# Editing a minibinder against a Bacilli esterase

Target, an esterase from Bacilli: MTQTNSNSDNTPTNLPPNYDELKKAANRQANWKERLAAVEELGNWKSEPTIDLLTHRMNHDSVYQVQEAAYEKLKDFGENVHMPERKKFDLIKDTSKVLVRIKKSLPVGHTYEEFKEKLQKMRSDIYDTYKGDKGEDFERWLEEQWKAAPFKQPRRR

Starting binder: SAEERDELYYYLINYIMDELDYALDRLEDDDEDLTDAEEDALWDRVKYLEFLAIYVFYYFNNQ

Co-folded model of the target and the binder:
């Protein structure tokens, strides 16, 4: 078994052997847990490329937990950074409109679980992002969105 | 690239969602004079667009 520890020193050129895979994972928009795991690992490798990538995640990720992890890793690197304010809205463009569309597409009398299932199938990117952002509040938040969405039903014969 | 793949996904899924919105708005519009055949065609289109959204996600998620 070949050990790669010789590439783990503290210099600016220090990159993990799987850097390309980690970069892809850190940029994957539809899986916040995969981005988080990549940010955590990249945080073990202080270098200009990893600092740039972590700074981008800290400032622009749609999921606060990923932003927070990137911030902590940059602090560990000794970077002078400030934690961004937590976004409350517009994590993915037009989410409220999409939720209304999904509700309108379901028959009268459908359940919250049927609505949630259809959202997860049709827009897994929205489902993943808001589940990551809301954490334990996700189910309550989504059900509130479902209840608040207009209940005027399209014509059905 | 991953960024280009994500851009294409969002272009396609947003197009599909807009088409779905248009079809559902026509079905919801009390003032629109739809025949039974037109109403059925709109529901067929809705079903098609929903399937397409699921398929597009699967396609990009399995690349």

Every structure and outcome here is a computed prediction, and none comes from an experiment.

## I54D

Problem: What does I54D do in the binder's second helix?

Solution: Predicted affinity decreases. Ile54 lies against target Lys121 and Met122, whereas Asp54 keeps only Lys121. A short, charged side chain probably suits these long carbon chains poorly.

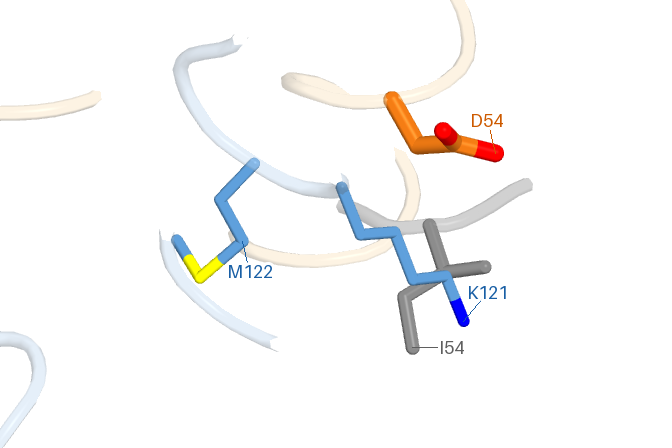
I54D beside target Lys121 and Met122, with the old side chain gray, the new one orange and target residues blue. Only one of the repeated predictions is pictured each time, with dashes for its possible hydrogen bonds; the text goes by what most predictions agree on, which may be fewer bonds.

## L34I

Problem: How does L34I fare in the loop between the binder's helices?

Solution: It ranks about level with the incumbent, still the starting design. Both isomers rest against target Arg155, so branching seems unimportant here.

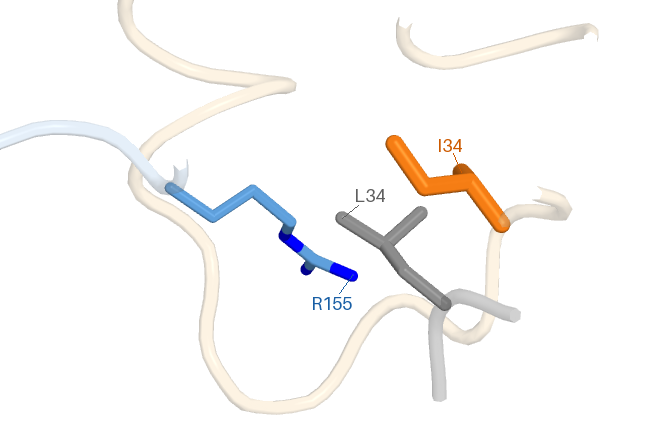
L34I near target Arg155.

## D21Y

Problem: What follows from D21Y in the first helix?

Solution: Predicted affinity holds steady. Tyr21 gives up the aspartate's salt bridges to target Lys97 and Arg101 but still packs against Arg101. New contacts elsewhere may offset the loss.

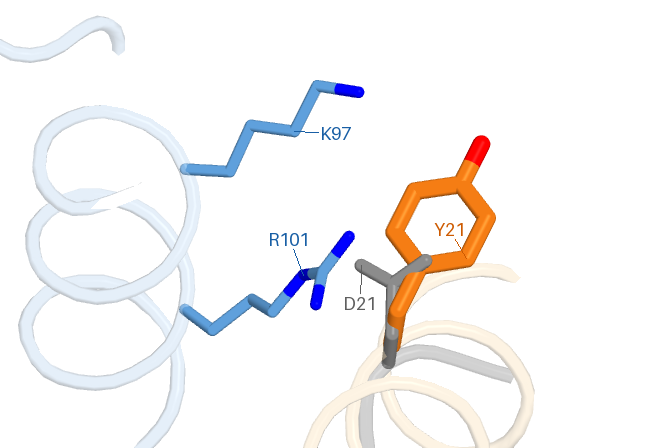
D21Y with target Lys97 and Arg101.

## Y10E

Problem: Does Y10E, earlier in that helix, change anything?

Solution: The predicted effect is neutral. Tyr10 hydrogen-bonds to target Asp125, while Glu10 finds no lasting partner. That bond may be dispensable, or a new salt bridge from binder Asp25 to target Lys104 may compensate.

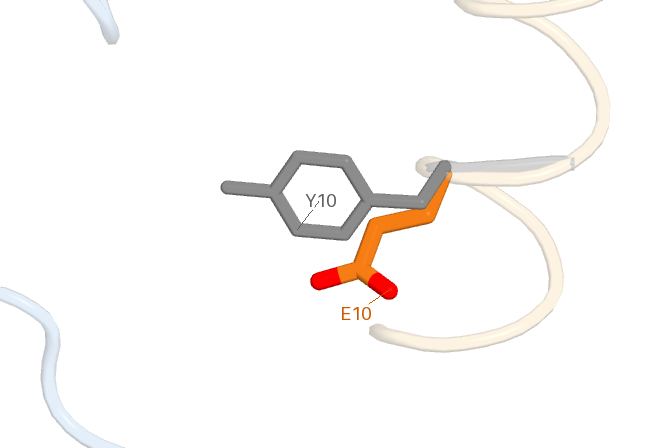
Y10E, with the old binder overlaid on the new pose and no target residue close enough to draw.

## E39V

Problem: What happens with E39V in the second helix?

Solution: This edit is predicted to boost binding, and the variant becomes the incumbent. Glu39 lies against target Arg155 and Arg157 without forming a salt bridge, and Val39 touches only Arg155. A compact nonpolar group may suit the arginine's carbon chain, though the contacts do not clearly explain the gain.

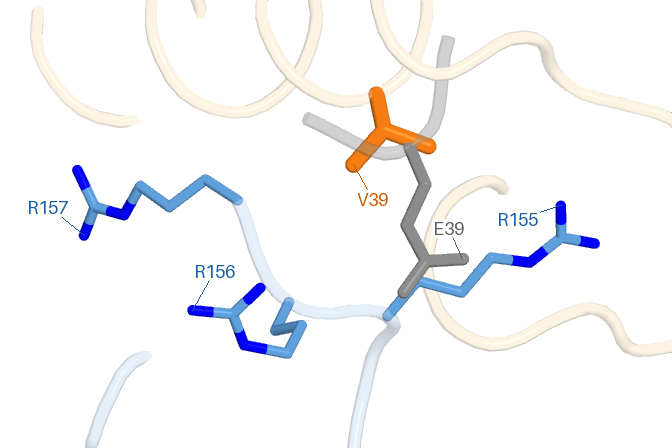
E39V beside target Arg155, Arg156 and Arg157.

## E28G

Problem: How does E28G compare, at the end of the first helix?

Solution: The ranking hardly moves. Glu28 forms a salt bridge with target Lys104 and rests on Lys152, while glycine only grazes Lys152 and Pro154. The bridge apparently contributes little.

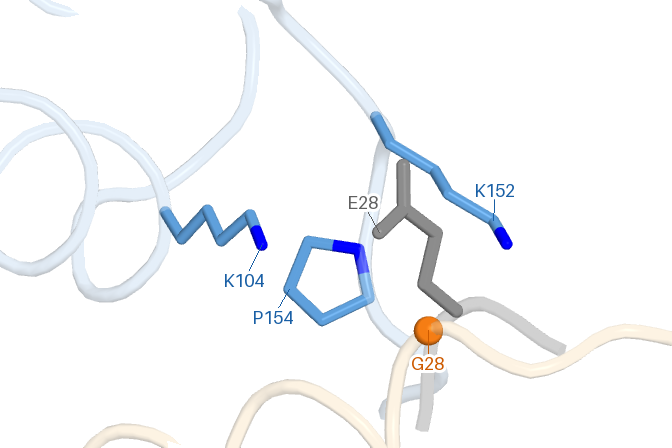
E28G with target Lys104, Lys152 and Pro154.

## L34K and K47R

Problem: What comes of pairing L34K in the loop with K47R in the second helix?

Solution: The variant ranks worse. Lys34 trades leucine's packing on target Arg155 for a backbone hydrogen bond, and binder Asp29 and Glu32 lose their backbone bonds to that arginine. Neither residue at position 47 contacts the target steadily. Positive charge near Arg155 could be unfavorable, but the edits' effects cannot be separated.

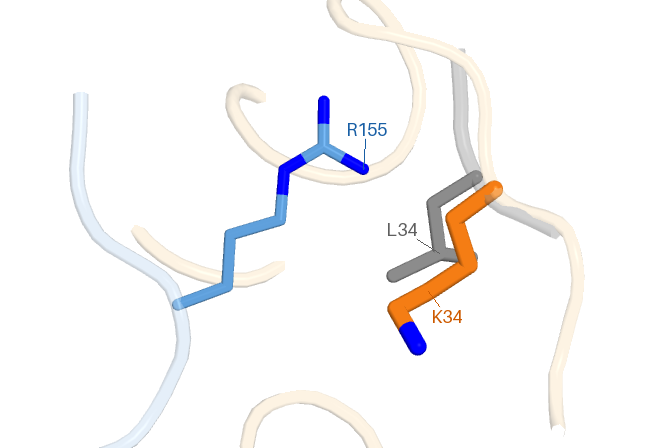
L34K near target Arg155.

## K47E

Problem: What if K47E reverses the charge at position 47?

Solution: Predicted affinity is essentially unchanged. Lys47 has no stable partner, and Glu47 merely brushes target Arg157. Binder Asp29 and Glu32 again lose their bonds to target Arg155, while Leu34 and Asp36 form new ones, suggesting that this region can rearrange at little cost.

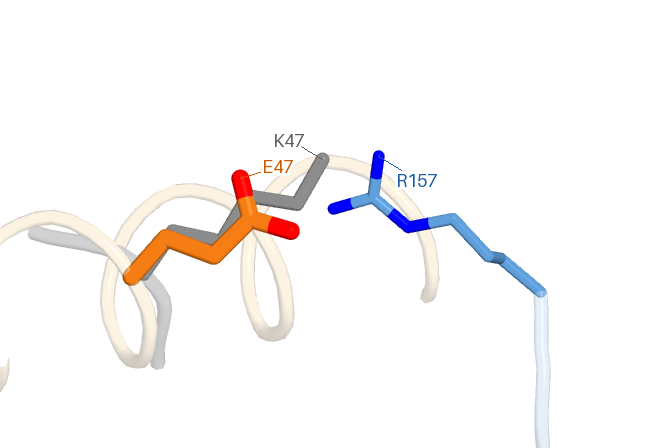
K47E near target Arg157.

## E32D

Problem: What does shortening a loop residue with E32D do?

Solution: The variant ranks alongside the incumbent. Either residue hydrogen-bonds to target Arg155 through its backbone, which probably makes side-chain length unimportant.

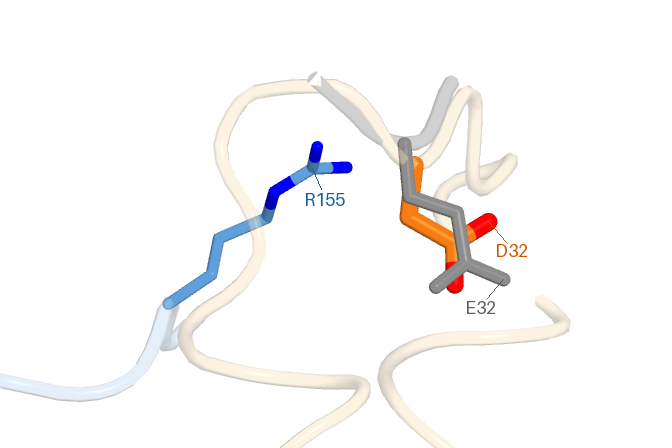
E32D beside target Arg155.

## I54V

Problem: How does the second helix respond to I54V?

Solution: Predicted binding stays much the same. Valine packs against target Lys121, as isoleucine does in the incumbent. Taken with I54D, this suggests that nonpolar character matters more here than exact size.

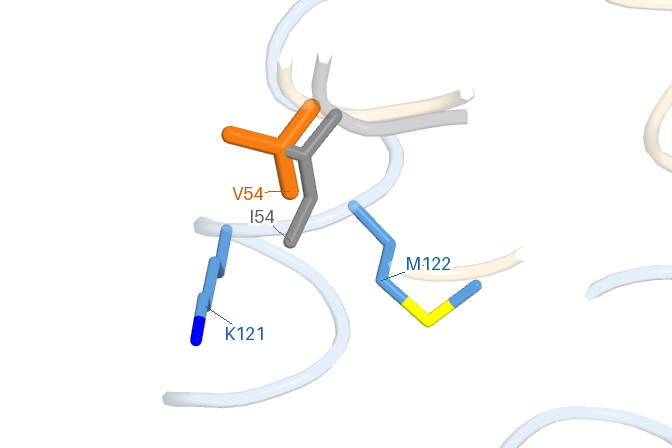
I54V with target Lys121 and Met122.

## Y58D

Problem: What is the effect of Y58D, late in the second helix?

Solution: Predicted affinity increases, so Y58D joins E39V in the incumbent. Neither tyrosine nor aspartate makes steady target contact. Elsewhere, binder Arg5 meets target Asn27 and binder Asn61 bonds to the backbone of target Ala30, while Tyr10 loses its hydrogen bond. The benefit may be indirect, through a shifted pose or attraction to this basic surface.

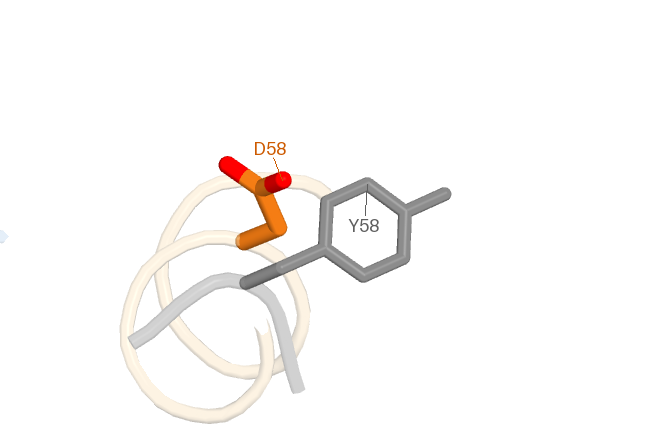
Y58D, with no target residue close enough to draw.

## E50F

Problem: What does E50F do midway along the second helix?

Solution: Predicted affinity decreases sharply. Glu50 forms a salt bridge with target Lys118 and lies against Met122, but the variant cannot be placed reliably on the target. Lost charge pairing and the ring's bulk are both plausible causes.

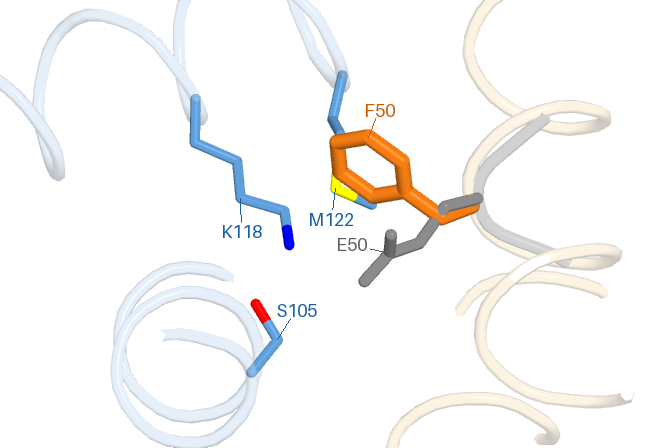
E50F overlaid on the earlier design's pose, with target Ser105, Lys118 and Met122.

## E32D with Asp58 present

Problem: How does the loop edit E32D fare now that the incumbent carries Y58D?

Solution: Again the predicted effect is neutral. Asp32 loses the backbone bond to target Arg155 and scarcely reaches it, but binder Leu34 gains such a bond and may substitute.

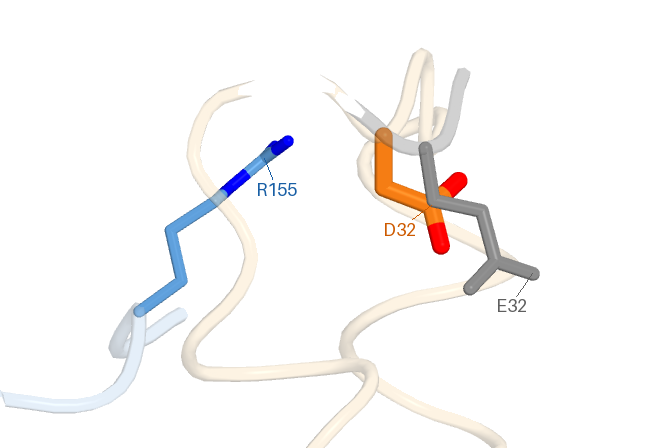
E32D near target Arg155.

## E50Q and F57Y

Problem: What results from combining E50Q and F57Y in the second helix?

Solution: The predicted effect is negative. Gln50 keeps its contact with target Met122 and hydrogen-bonds to Ser105, but loses the Lys118 salt bridge. Tyr57 retains phenylalanine's packing on target Gln29, Ala30, Ser124 and Asp125, adding a bond to the Ala30 backbone. The missing charge is a plausible cause, consistent with E50F, though neither edit is tested alone.

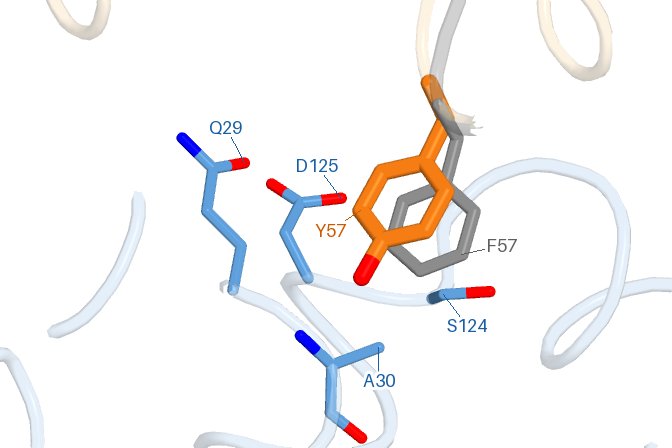
F57Y with target Gln29, Ala30, Ser124 and Asp125.

## I13F

Problem: How does the first helix take I13F?

Solution: The variant ranks far worse. Ile13 sits against target Arg123, whereas phenylalanine leaves the model without a trustworthy bound pose. The ring may be too large for this site.

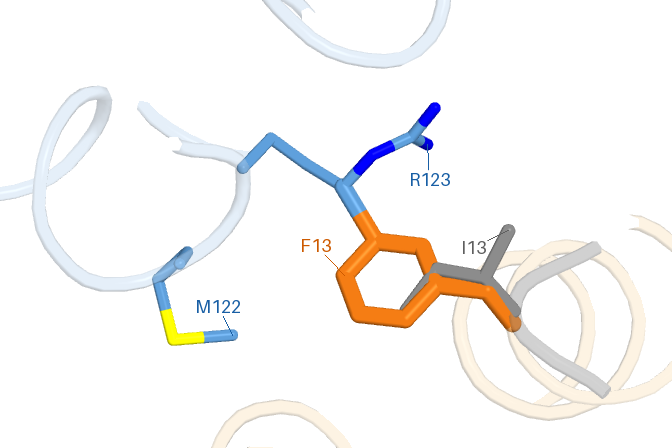
I13F beside target Met122 and Arg123.

## M17Y

Problem: What about M17Y, one turn further along?

Solution: This edit is predicted to diminish binding greatly. Tyr17 keeps methionine's packing on target Val98 and Arg101 and its backbone bond to Arg101, and also reaches Arg123. These contacts do not explain the drop, but a rigid ring may fit less comfortably than flexible methionine.

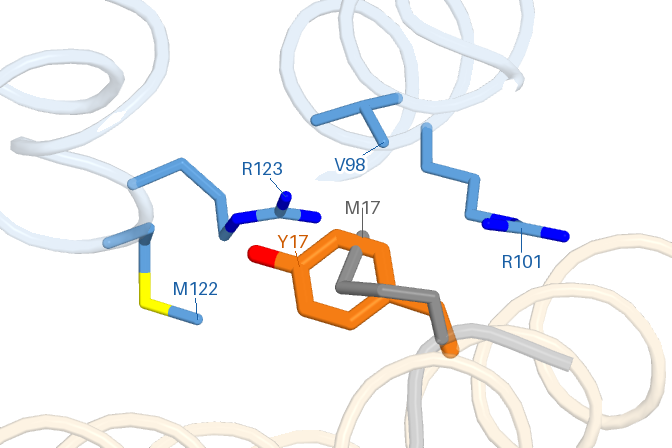
M17Y among target Val98, Arg101, Met122 and Arg123.

## F57N and N61D

Problem: What do F57N and N61D do together near the binder's C-terminus?

Solution: The variant ranks better and becomes the incumbent. Asn57 replaces the ring's packing with hydrogen bonds to target Gln29 and Ser124 and to the backbones of Met122 and Ser124. Asp61 keeps asparagine's bonds to the target's Gln29 and Ala30 backbones, and exchanges a backbone bond to Arg28 for a salt bridge. Polar partners seem to suit these loops and the adjoining helix, although neither edit can be credited alone.

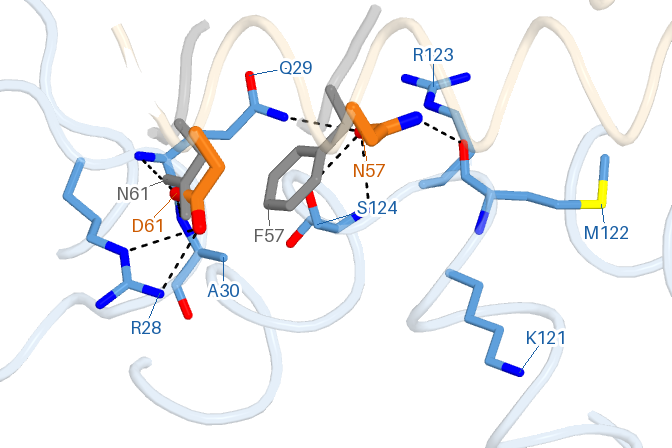
F57N and N61D with target Arg28, Gln29, Ala30, Lys121, Met122, Arg123 and Ser124.

## What this target wants from a binder

The best design carries E39V, F57N, Y58D and N61D. It ranks far better than the start, with a confidently predicted interface.

Final binder: SAEERDELYYYLINYIMDELDYALDRLEDDDEDLTDAEVDALWDRVKYLEFLAIYVNDYFDNQ

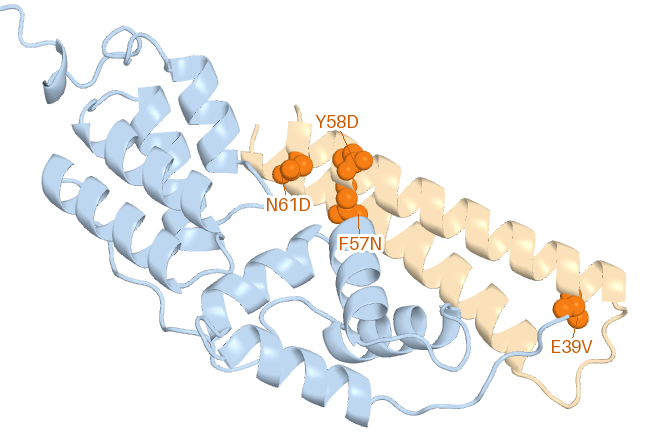
The final complex, with the target pale blue, the binder pale orange and side chains that differ from the start as orange spheres.

The predictions favor a nonaromatic, hydrophobic core: binder Ile13 on target Arg123, Met17 against target Val98 and Arg101, and isoleucine or valine at position 54 against target Lys121. Beside it, they favor binder Glu50 paired with target Lys118.

Toward the binder's C-terminus, they favor aspartate at 58 and the combination of Asn57 and Asp61, which offers hydrogen bonds and a negative partner for target Arg28. Near target Arg155, valine is preferred to glutamate at binder position 39. Binder Asp18, Trp43 and Asp40 also contact the target throughout the comparison of starting and final designs, but their importance is untested.

Binder positions 10, 21, 28 and 32 tolerate the edits tried, so a visible polar contact is not necessarily an important one. The predictions argue against aromatic rings at 13, 17 and 50, aspartate at 54, and the pairs L34K with K47R and E50Q with F57Y.